Interviewer: What is the target, and what are the starting sequences?

Designer: It is a head-tail connector protein from Bacillaceae, and the chain shown may be one domain of it. Such proteins help join a phage's DNA-filled head to its tail. The binder is an antibody Fv, a VH paired with a VL, and residues are numbered sequentially along each chain.

Interviewer: Here are the sequences, then.

Target: MKDDLLTLCKRQLRFEIDESDQDEDLNFLIESTKEELIKSGVEDDESKMYKRLVVLMVQKAYEGEETPKNLDKSIQALILKLKSW

Starting Fv: VH: DVQLQESGPSLVKPSQTLSLTCSVTGDSISLQVWSWIRKFPGNRLEYMGYVNDGGDTAYNPSLKSRISITRDTSKNQYYLDLNSVTTEDTATYYCANLARRYWGQGTLVTVSA VL: DIVLTQSPATLSVTPGNSVSLSCRASQSISDFFHWYQQKSHESPRLLIKYVDTLVSGIPSRFRGRGRGTRFRLSINSVETEDFGMYFCQQAEGNTATFGGGTKLEIK

Here is the predicted structure of the unmutated complex.
């Protein structure tokens, strides 16, 4: 069974999958991230790479200043690859 | 909705610059990545390069000294200049946005003395 | 540069039979790998994106698979509209590259 974005985000942020305390906040970040990507010219093409990008952006938004130093570079590289082919 | 149209000369002499225009209708070029691809006789495809929404470029290393891709967002057009052409540059040239699956119809450019 | 080598160069098949086309990369590729079809007098058409994701509107008889340096496109029960050129493409590097192509023709 393929994992949905909420499950992937929980795994990335190291939450237990059956823990639901953060679900509402994570779903909001997922949807706002998708809207941000559309405005930047990246459509949801239903690919694994698009999901990976959303997960990383949600991680950045959720963790704020505790975000790993190279996360921004990874996000920017992935956006470029999804746009340039 | 979105259409790409290549235009320019069909015949270029060796040592000259090949200059092509891609006109885009139905969408703005300012937020996306726009590429040139060519197909040689014998059906081999070659990716030439792109220009992105910030105006940055990336070029096939085999063409890097000869190629320039530019854009004019006010005309909704982007351009290919290929310097110092030889008969080996004879090909059908396509403008494309690969991620959005937009392709022009292609234009044959023959390089001949 | 990542070089893509497609084989065979030409593949002859009777409609109704199944075929598999190969694409080998000179370096490992993660997921930025796609398959295109090009018929005479047409622009290339995307069939499979990101190794194995079927593009909307493409028949389910097309299937992509692979990882690392070896990739394949399968066509189950080839139909007459499937004849033409097939290209693999990588977008792992700074600029894309295409394979040399496989011509699928009627036997």
């Amino acid at each position: 069974m393929k994992d949905d974005l909420l499950t992937l985000c929980k795994r990335q942020l190291r939450f237990e999958i059956d823990e639901s305390d953060q679900d509402e906040d994570l779903n909001f970040l997922i949807e706002s991230t998708k809207e941000e990507l559309i405005k930047s010219g990246v459509e949801d093409d239903e690919s694994k790479m698009y999901k990976r990008l959303v997960v990383l952006m949600v991680q950045k938004a959720y963790e704020g200043e505790e975000t790993p130093k190279n996360l921004d570079k990874s996000i920017q590289a992935l956006i470029l690859k999804l746009k340039s082919w | 909705d979105v259409q790409l149209q290549e235009s320019g000369p069909s015949l270029v002499k060796p040592s000259q610059t090949l200059s092509l225009t891609c006109s885009v209708t139905g969408d703005s070029i300012s937020l996306q990545v726009w590429s040139w691809i060519r197909k040689f006789p014998g059906n081999r495809l070659e990716y030439m390069g792109y220009v992105n929404d910030g105006g940055d470029t990336a070029y096939n290393p085999s063409l890097k000294s000869r190629i320039s891709i530019t854009r004019d967002t006010s005309k909704n057009q982007y351009y290919l200049d290929l310097n110092s052409v030889t008969t080996e540059d004879t090909a059908t040239y396509y403008c494309a946005n690969l991620a959005r699956r937009y392709w022009g119809q292609g234009t044959l450019v023959t390089v001949s003395a | 540069d990542i070089v893509l080598t497609q084989s065979p160069a030409t593949l002859s098949v009777t409609p109704g039979n199944s075929v598999s086309l190969s694409c080998r990369a000179s370096q490992s590729i993660s997921d930025f790998f796609h398959w295109y079809q090009q018929k005479s007098h047409e622009s290339p058409r995307l069939l499979i994106k990101y190794v194995d994701t079927l593009v909307s509107g493409i028949p389910s008889r097309f299937r992509g698979r692979g990882r690392g340096t070896r990739f394949r496109l399968s066509i189950n029960s080839v139909e007459t509209e499937d004849f033409g050129m097939y290209f693999c493409q990588q977008a792992e590097g700074n600029t894309a590259t295409f394979g040399g192509g496989t011509k699928l023709e009627i036997k």

What does the site look like?

Designer: It joins helical residues (Lys39, Ser40, Lys48, Met49, Leu78 and Leu80 to Lys83) to loop residues (Gly41, Glu43, Asp45, Glu46, Ser47, Ser84 and Trp85). So it offers lysines, a few acids, some greasy surface and a tryptophan at the chain's end. In the starting model, both chains surround Trp85, VH Arg100 pairs with target Glu43, and VL Asp52 pairs with target Lys48. These structures and all the effects we discuss are computed; no experiment has tested them.

Interviewer: The first variant is VL T53E, in CDR-L2. What does a longer, negatively charged side chain do there?

Designer: It is predicted to bind better than the starting design, so it becomes the reference. Thr53 has no steady contact with the target. Glu53 lies against target Ser47 and Lys48, and its side chain hydrogen-bonds to the backbone of Lys48. VL Tyr50 gives up its packing on target Leu82. The likely benefit is reach: an idle position now touches the target.

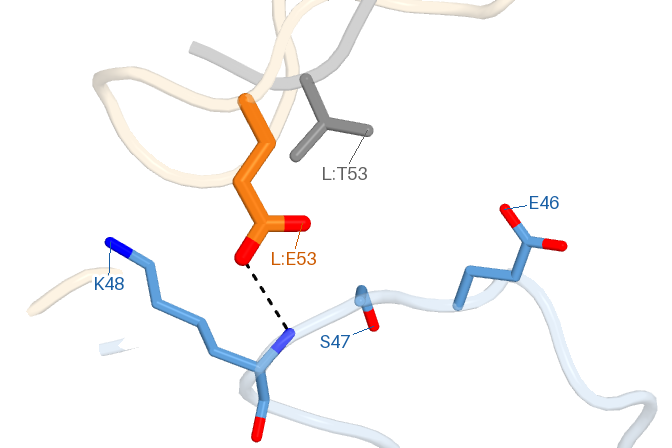
VL T53E beside target Ser47 and Lys48, with the old side chain in gray, the new one in orange and the target in blue. These views use one predicted model apiece and draw its polar contacts as dashes; only those that persist from model to model count as bonds in the text.

Interviewer: Next is VH N52T in CDR-H2, one small polar residue for another.

Designer: This one scores above the reference too, and it is carried forward. Asn52 makes no steady contact, while Thr52 just grazes target Leu80. Elsewhere, the side chain of VH Gln32 gains a hydrogen bond to the backbone of target Gly41, VL Phe32 packs on Leu78, and VL His34 hydrogen-bonds to Trp85. Threonine's methyl group may suit the greasy leucine better than asparagine's amide, but the contact is too light to settle the matter.

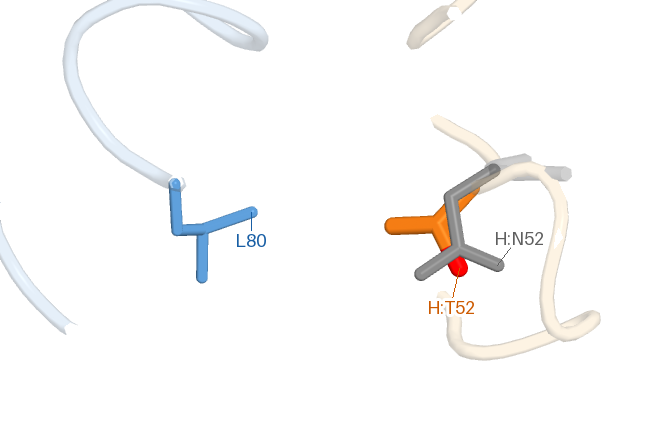
VH N52T near target Leu80.

Interviewer: VL E92S is in CDR-L3, close to target Lys81. It replaces an acid with a small neutral residue.

Designer: The predictions show no real change, so the reference stays as it is. Both residues hydrogen-bond to Lys81 through their own backbone, which doesn't depend on the side chain. That probably explains why the swap matters so little here.

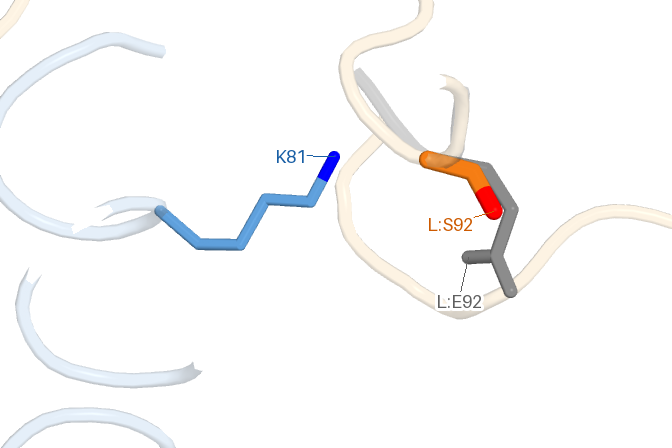
VL E92S at target Lys81.

Interviewer: Then VH R100M, in CDR-H3. Methionine is also long, but it has no charge.

Designer: It is predicted to bind far more weakly, and the reference is kept. Arg100 forms a salt bridge with target Glu43, packs on it and hydrogen-bonds to the backbone of Gly41. Met100 has only a faint contact with Glu43. The side-chain hydrogen bonds from VH Gln32 to Gly41 and from VL Gln89 to Trp85 disappear as well. The simplest inference is that Glu43 needs a positive partner, which methionine can't be.

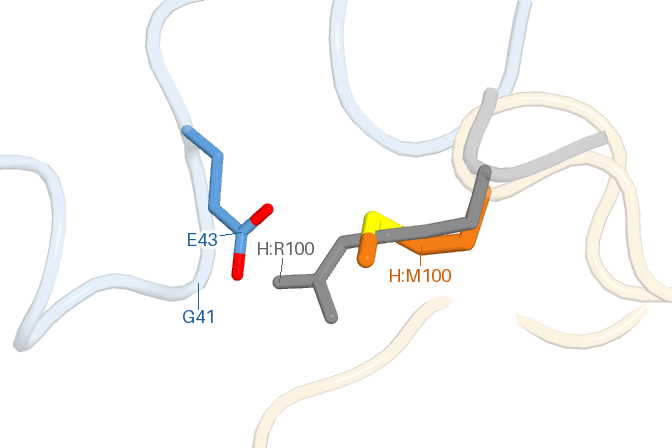
VH R100M facing target Gly41 and Glu43.

Interviewer: Back to CDR-H2 for VH T52I, which trades a hydroxyl for more hydrocarbon beside Leu80.

Designer: That swap is expected to hurt, so Thr52 stays. The contacts don't say why: Ile52 grazes Leu80 much as Thr52 does, and nothing else is seen to change. Extra greasiness next to a leucine evidently isn't enough to earn a gain in these predictions.

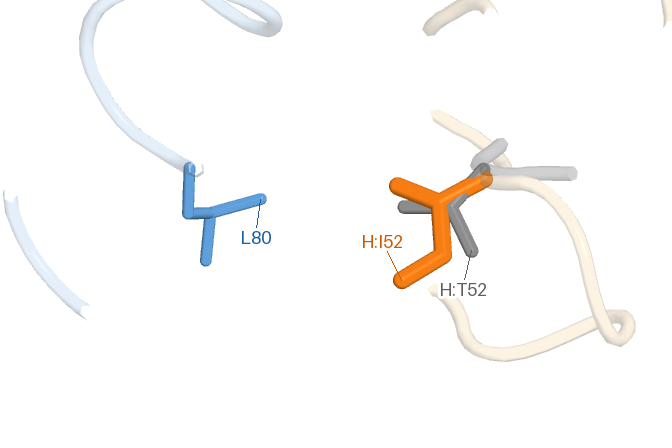
VH T52I near target Leu80.

Interviewer: One position along is VH D53R, a full reversal of charge. What does Asp53 do beforehand?

Designer: In the starting model it forms a salt bridge with target Lys83, though in the current reference it has no steady contact. Arg53 scores far below the reference and is dropped. The model gives no reliable placement for this variant, so there are no new contacts to read. A plausible reason is repulsion, since arginine brings positive charge towards a lysine.

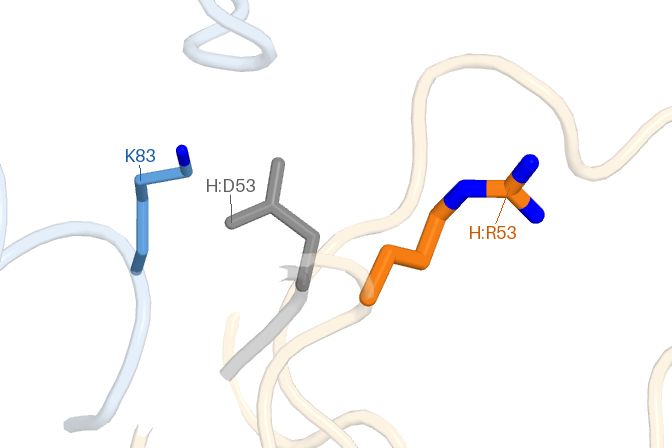
VH D53R near target Lys83, with the variant laid onto the earlier design's pose.

Interviewer: VH Y50P, also in CDR-H2, replaces a large aromatic ring with a compact, rigid residue.

Designer: Binding is predicted to be much worse, and Tyr50 remains. Tyr50 packs on target Ser84, whereas Pro50 has no steady contact. Three contacts go elsewhere: VH Gln32 with the Gly41 backbone, VL Phe32 with Leu78, and the hydrogen bond from VL His34 to Trp85. Proline probably lacks the size to cover what the ring covers.

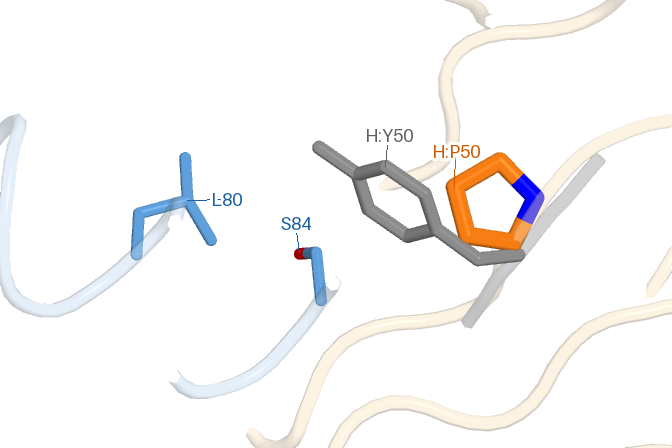
VH Y50P near target Leu80 and Ser84.

Interviewer: VL E53D returns to the first position we discussed. The charge is the same, but the side chain is one carbon shorter.

Designer: It is predicted to bind more weakly, so Glu53 is retained. Asp53 still hydrogen-bonds to the backbone of Lys48 but no longer packs on Ser47 and Lys48. VL Asp31 picks up packing on Lys48, while VL His34 loses its hydrogen bond to Trp85. As the charge is unchanged, the shorter reach is the likelier cause.

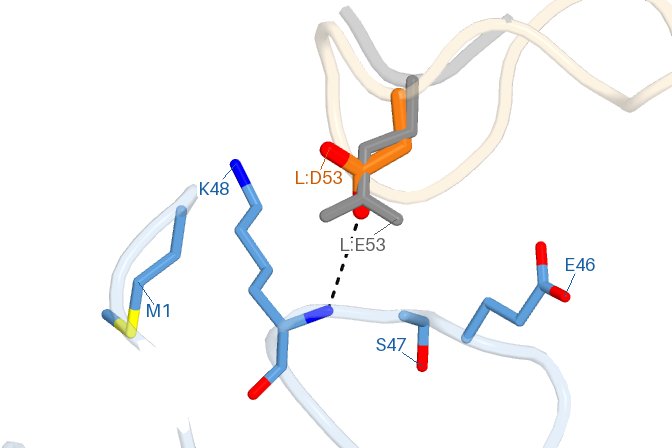
VL E53D beside target Glu46, Ser47 and Lys48.

Interviewer: What about VH T52K, which puts a long, positively charged chain near Leu80?

Designer: It scores below the reference and isn't adopted. Lys52 actually packs on Leu80 more firmly than Thr52 does, but VL His34 loses its hydrogen bond to Trp85. Adding positive charge to a lysine-rich surface may cost something. That can't explain the isoleucine result at this position, so the cause stays open.

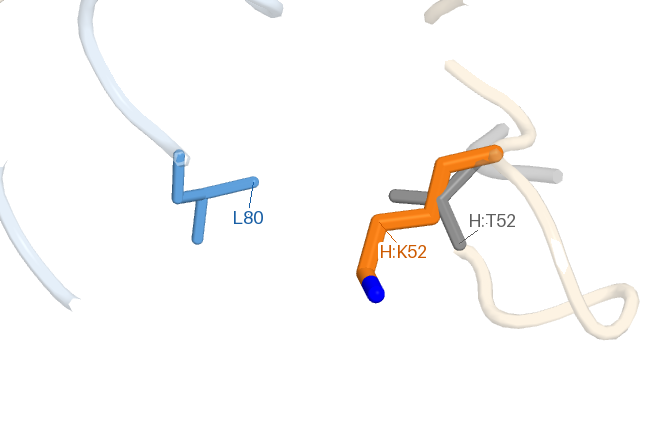
VH T52K against target Leu80.

Interviewer: VH A99M puts a much bigger side chain in CDR-H3, between Lys83 and Trp85.

Designer: This variant is predicted to diminish binding greatly, so Ala99 stays. Ala99 packs on both Lys83 and Trp85. Met99 keeps Trp85, swaps Lys83 for Ser84 and adds a backbone-to-backbone hydrogen bond with Ser84. Meanwhile VH Tyr50 comes off Ser84, and VL His34 loses both its packing on Trp85 and its hydrogen bond to it. The inference is crowding: the larger side chain seems to displace its neighbors.

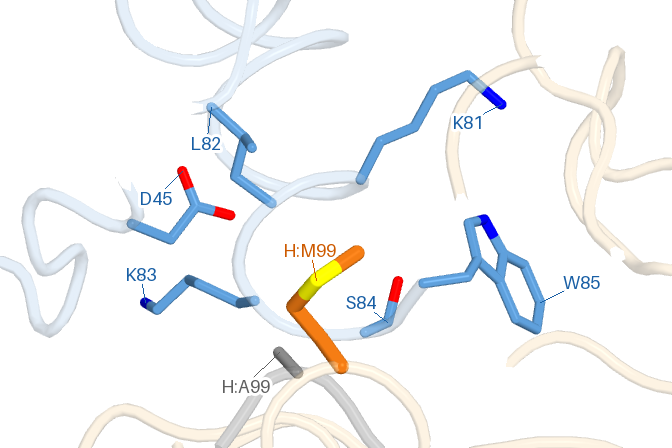
VH A99M among target Lys83, Ser84 and Trp85.

Interviewer: Next to it is VH L98P, which exchanges a flexible greasy side chain for a rigid ring.

Designer: It is predicted to boost binding, and it becomes the new reference. Residue 98 packs on Trp85 before and after. Around it, VH Tyr47 now packs on Trp85 and VL Glu92 forms a salt bridge with Lys81. In exchange, VL His34 loses its hydrogen bond to Trp85, and VL Ala91 loses a backbone hydrogen bond to Lys81. Proline's rigidity may help hold the loop in a favorable shape, but the contacts don't prove it.

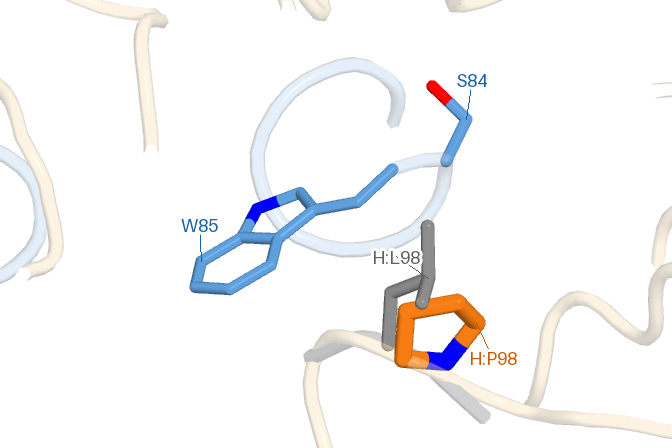
VH L98P near target Ser84 and Trp85.

Interviewer: VH P98I tests the same spot with a branched, greasy residue.

Designer: It is predicted to bind worse than the proline version, so Pro98 is kept. Ile98 packs on Trp85 as well, so direct contact isn't the difference. VL Ala91 and Gly93 gain backbone hydrogen bonds to Lys81, but two salt bridges vanish: VL Asp31 with Lys48 and VL Glu92 with Lys81. Isoleucine also lacks proline's rigidity, which fits the previous result without confirming the reason.

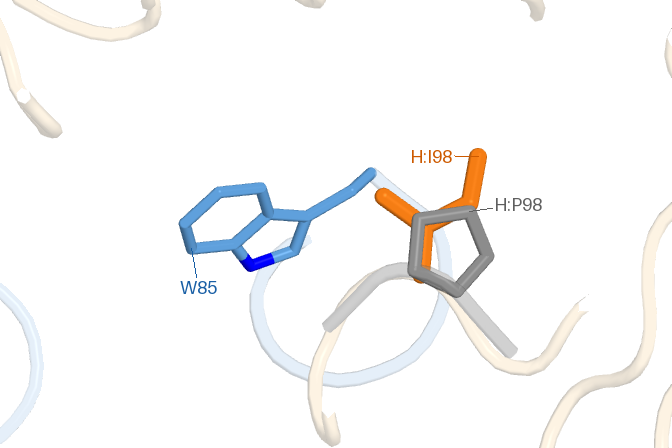
VH P98I against target Trp85.

Interviewer: Still in CDR-H3, VH N97L replaces a polar side chain with a greasy one near Lys83.

Designer: The variant scores far below the reference and is set aside. Asn97 makes only a glancing contact with Lys83, and Leu97 makes none that lasts. The larger changes are nearby: VH Tyr50 leaves Ser84, while VL His34 and Leu46 leave Trp85. VH Ala99 gains packing on Ser84, VL Tyr36 gains packing on Trp85, and VL Ala91 gains a backbone hydrogen bond to Lys81. A greasy side chain may simply suit this polar spot poorly.

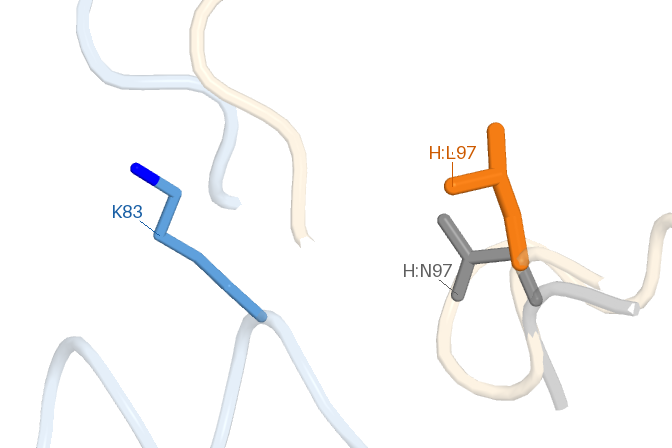
VH N97L near target Lys83.

Interviewer: VH Y50W goes back to CDR-H2 and trades one aromatic residue for a larger one.

Designer: It comes out level with the reference, so Tyr50 stays. Trp50 keeps the packing on Ser84 and adds Leu80, yet the extra contact brings no predicted gain. Together with the proline result, this suggests that an aromatic ring matters here more than which ring it is.

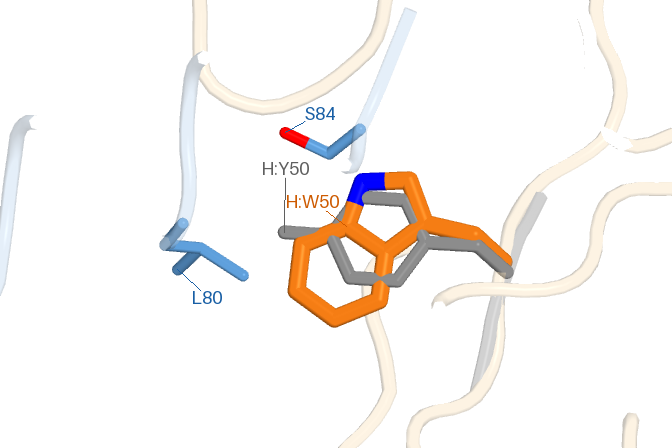
VH Y50W near target Leu80 and Ser84.

Interviewer: VL D31I, in CDR-L1, swaps an acid for a greasy residue beside Lys48 and Met49.

Designer: It is predicted to bind far worse, and Asp31 is retained. Asp31 packs on both target residues and forms a salt bridge with Lys48. The variant has no trustworthy pose, so its own contacts can't be read. Loss of the negative charge facing a lysine is the likely reason.

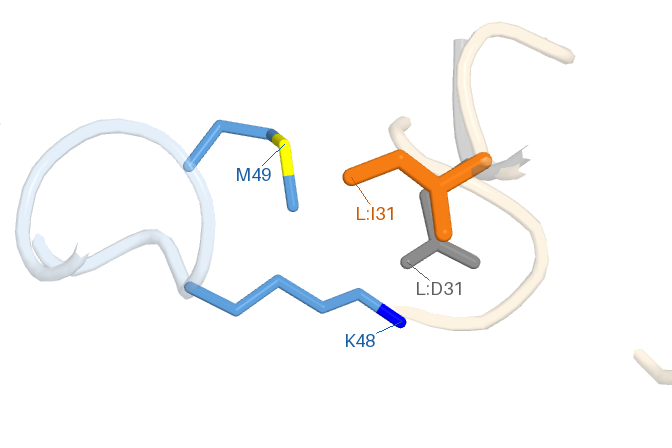
VL D31I near target Lys48 and Met49, with the variant laid onto the earlier design's pose.

Interviewer: And VH L31I, in CDR-H1, between two greasy residues of equal size?

Designer: Predicted binding is essentially unchanged, so Leu31 stays. The backbone hydrogen bond to Lys83 survives, while side-chain packing moves from Ser40 to Gly41. Two such similar side chains would be expected to behave alike.

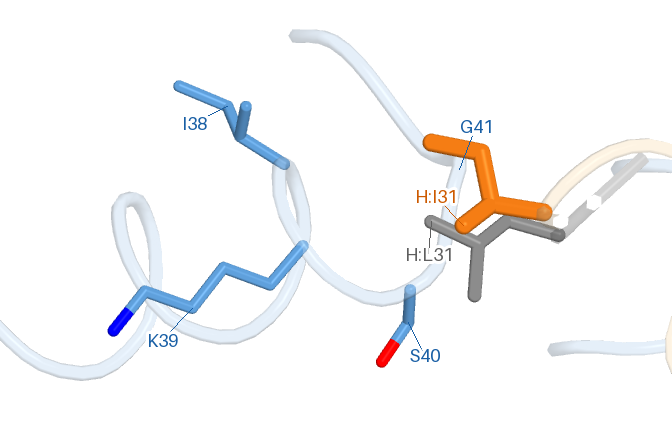
VH L31I near target Lys39, Ser40 and Gly41.

Interviewer: Which design ends up on top?

Designer: The reference carrying VL T53E and VH N52T/L98P. It is predicted to bind far more tightly than the starting design, and its modelled interface is confident.

Final Fv: VH: DVQLQESGPSLVKPSQTLSLTCSVTGDSISLQVWSWIRKFPGNRLEYMGYVTDGGDTAYNPSLKSRISITRDTSKNQYYLDLNSVTTEDTATYYCANPARRYWGQGTLVTVSA VL: DIVLTQSPATLSVTPGNSVSLSCRASQSISDFFHWYQQKSHESPRLLIKYVDELVSGIPSRFRGRGRGTRFRLSINSVETEDFGMYFCQQAEGNTATFGGGTKLEIK

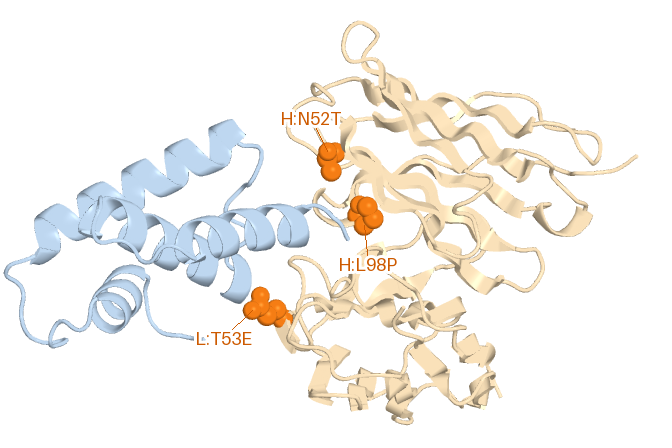
The whole final complex, with the target in pale blue, the binder in pale orange and the side chains that differ from the start as orange spheres.

Interviewer: So what does this target want from a binder?

Designer: The predictions favor a snug pocket around Trp85, built by both chains. In VH, that means a small alanine at 99, where methionine does badly, and proline at 98, which outscores leucine and isoleucine although all three touch the tryptophan. Position 50 wants an aromatic ring, tyrosine or tryptophan, and not proline.

Charge should be matched to its partner. Arg100 in VH answers Glu43, and methionine is a poor substitute. Around Lys48, VL favors acids: Asp31 over isoleucine, and Glu53 over threonine or the shorter aspartate. Asp52 in VL also pairs with Lys48, though no swap tests it. Arginine at VH 53, near Lys83, is best avoided.

Asparagine is favored over leucine at VH 97. At VH 52, threonine beats asparagine, isoleucine and lysine, for reasons the contacts leave unclear. Some positions are tolerant: VL 92 accepts glutamate or serine, and VH 31 leucine or isoleucine, perhaps because their backbone hydrogen bonds persist. And a new contact is no guarantee of a gain, as lysine at VH 52 and tryptophan at VH 50 both show.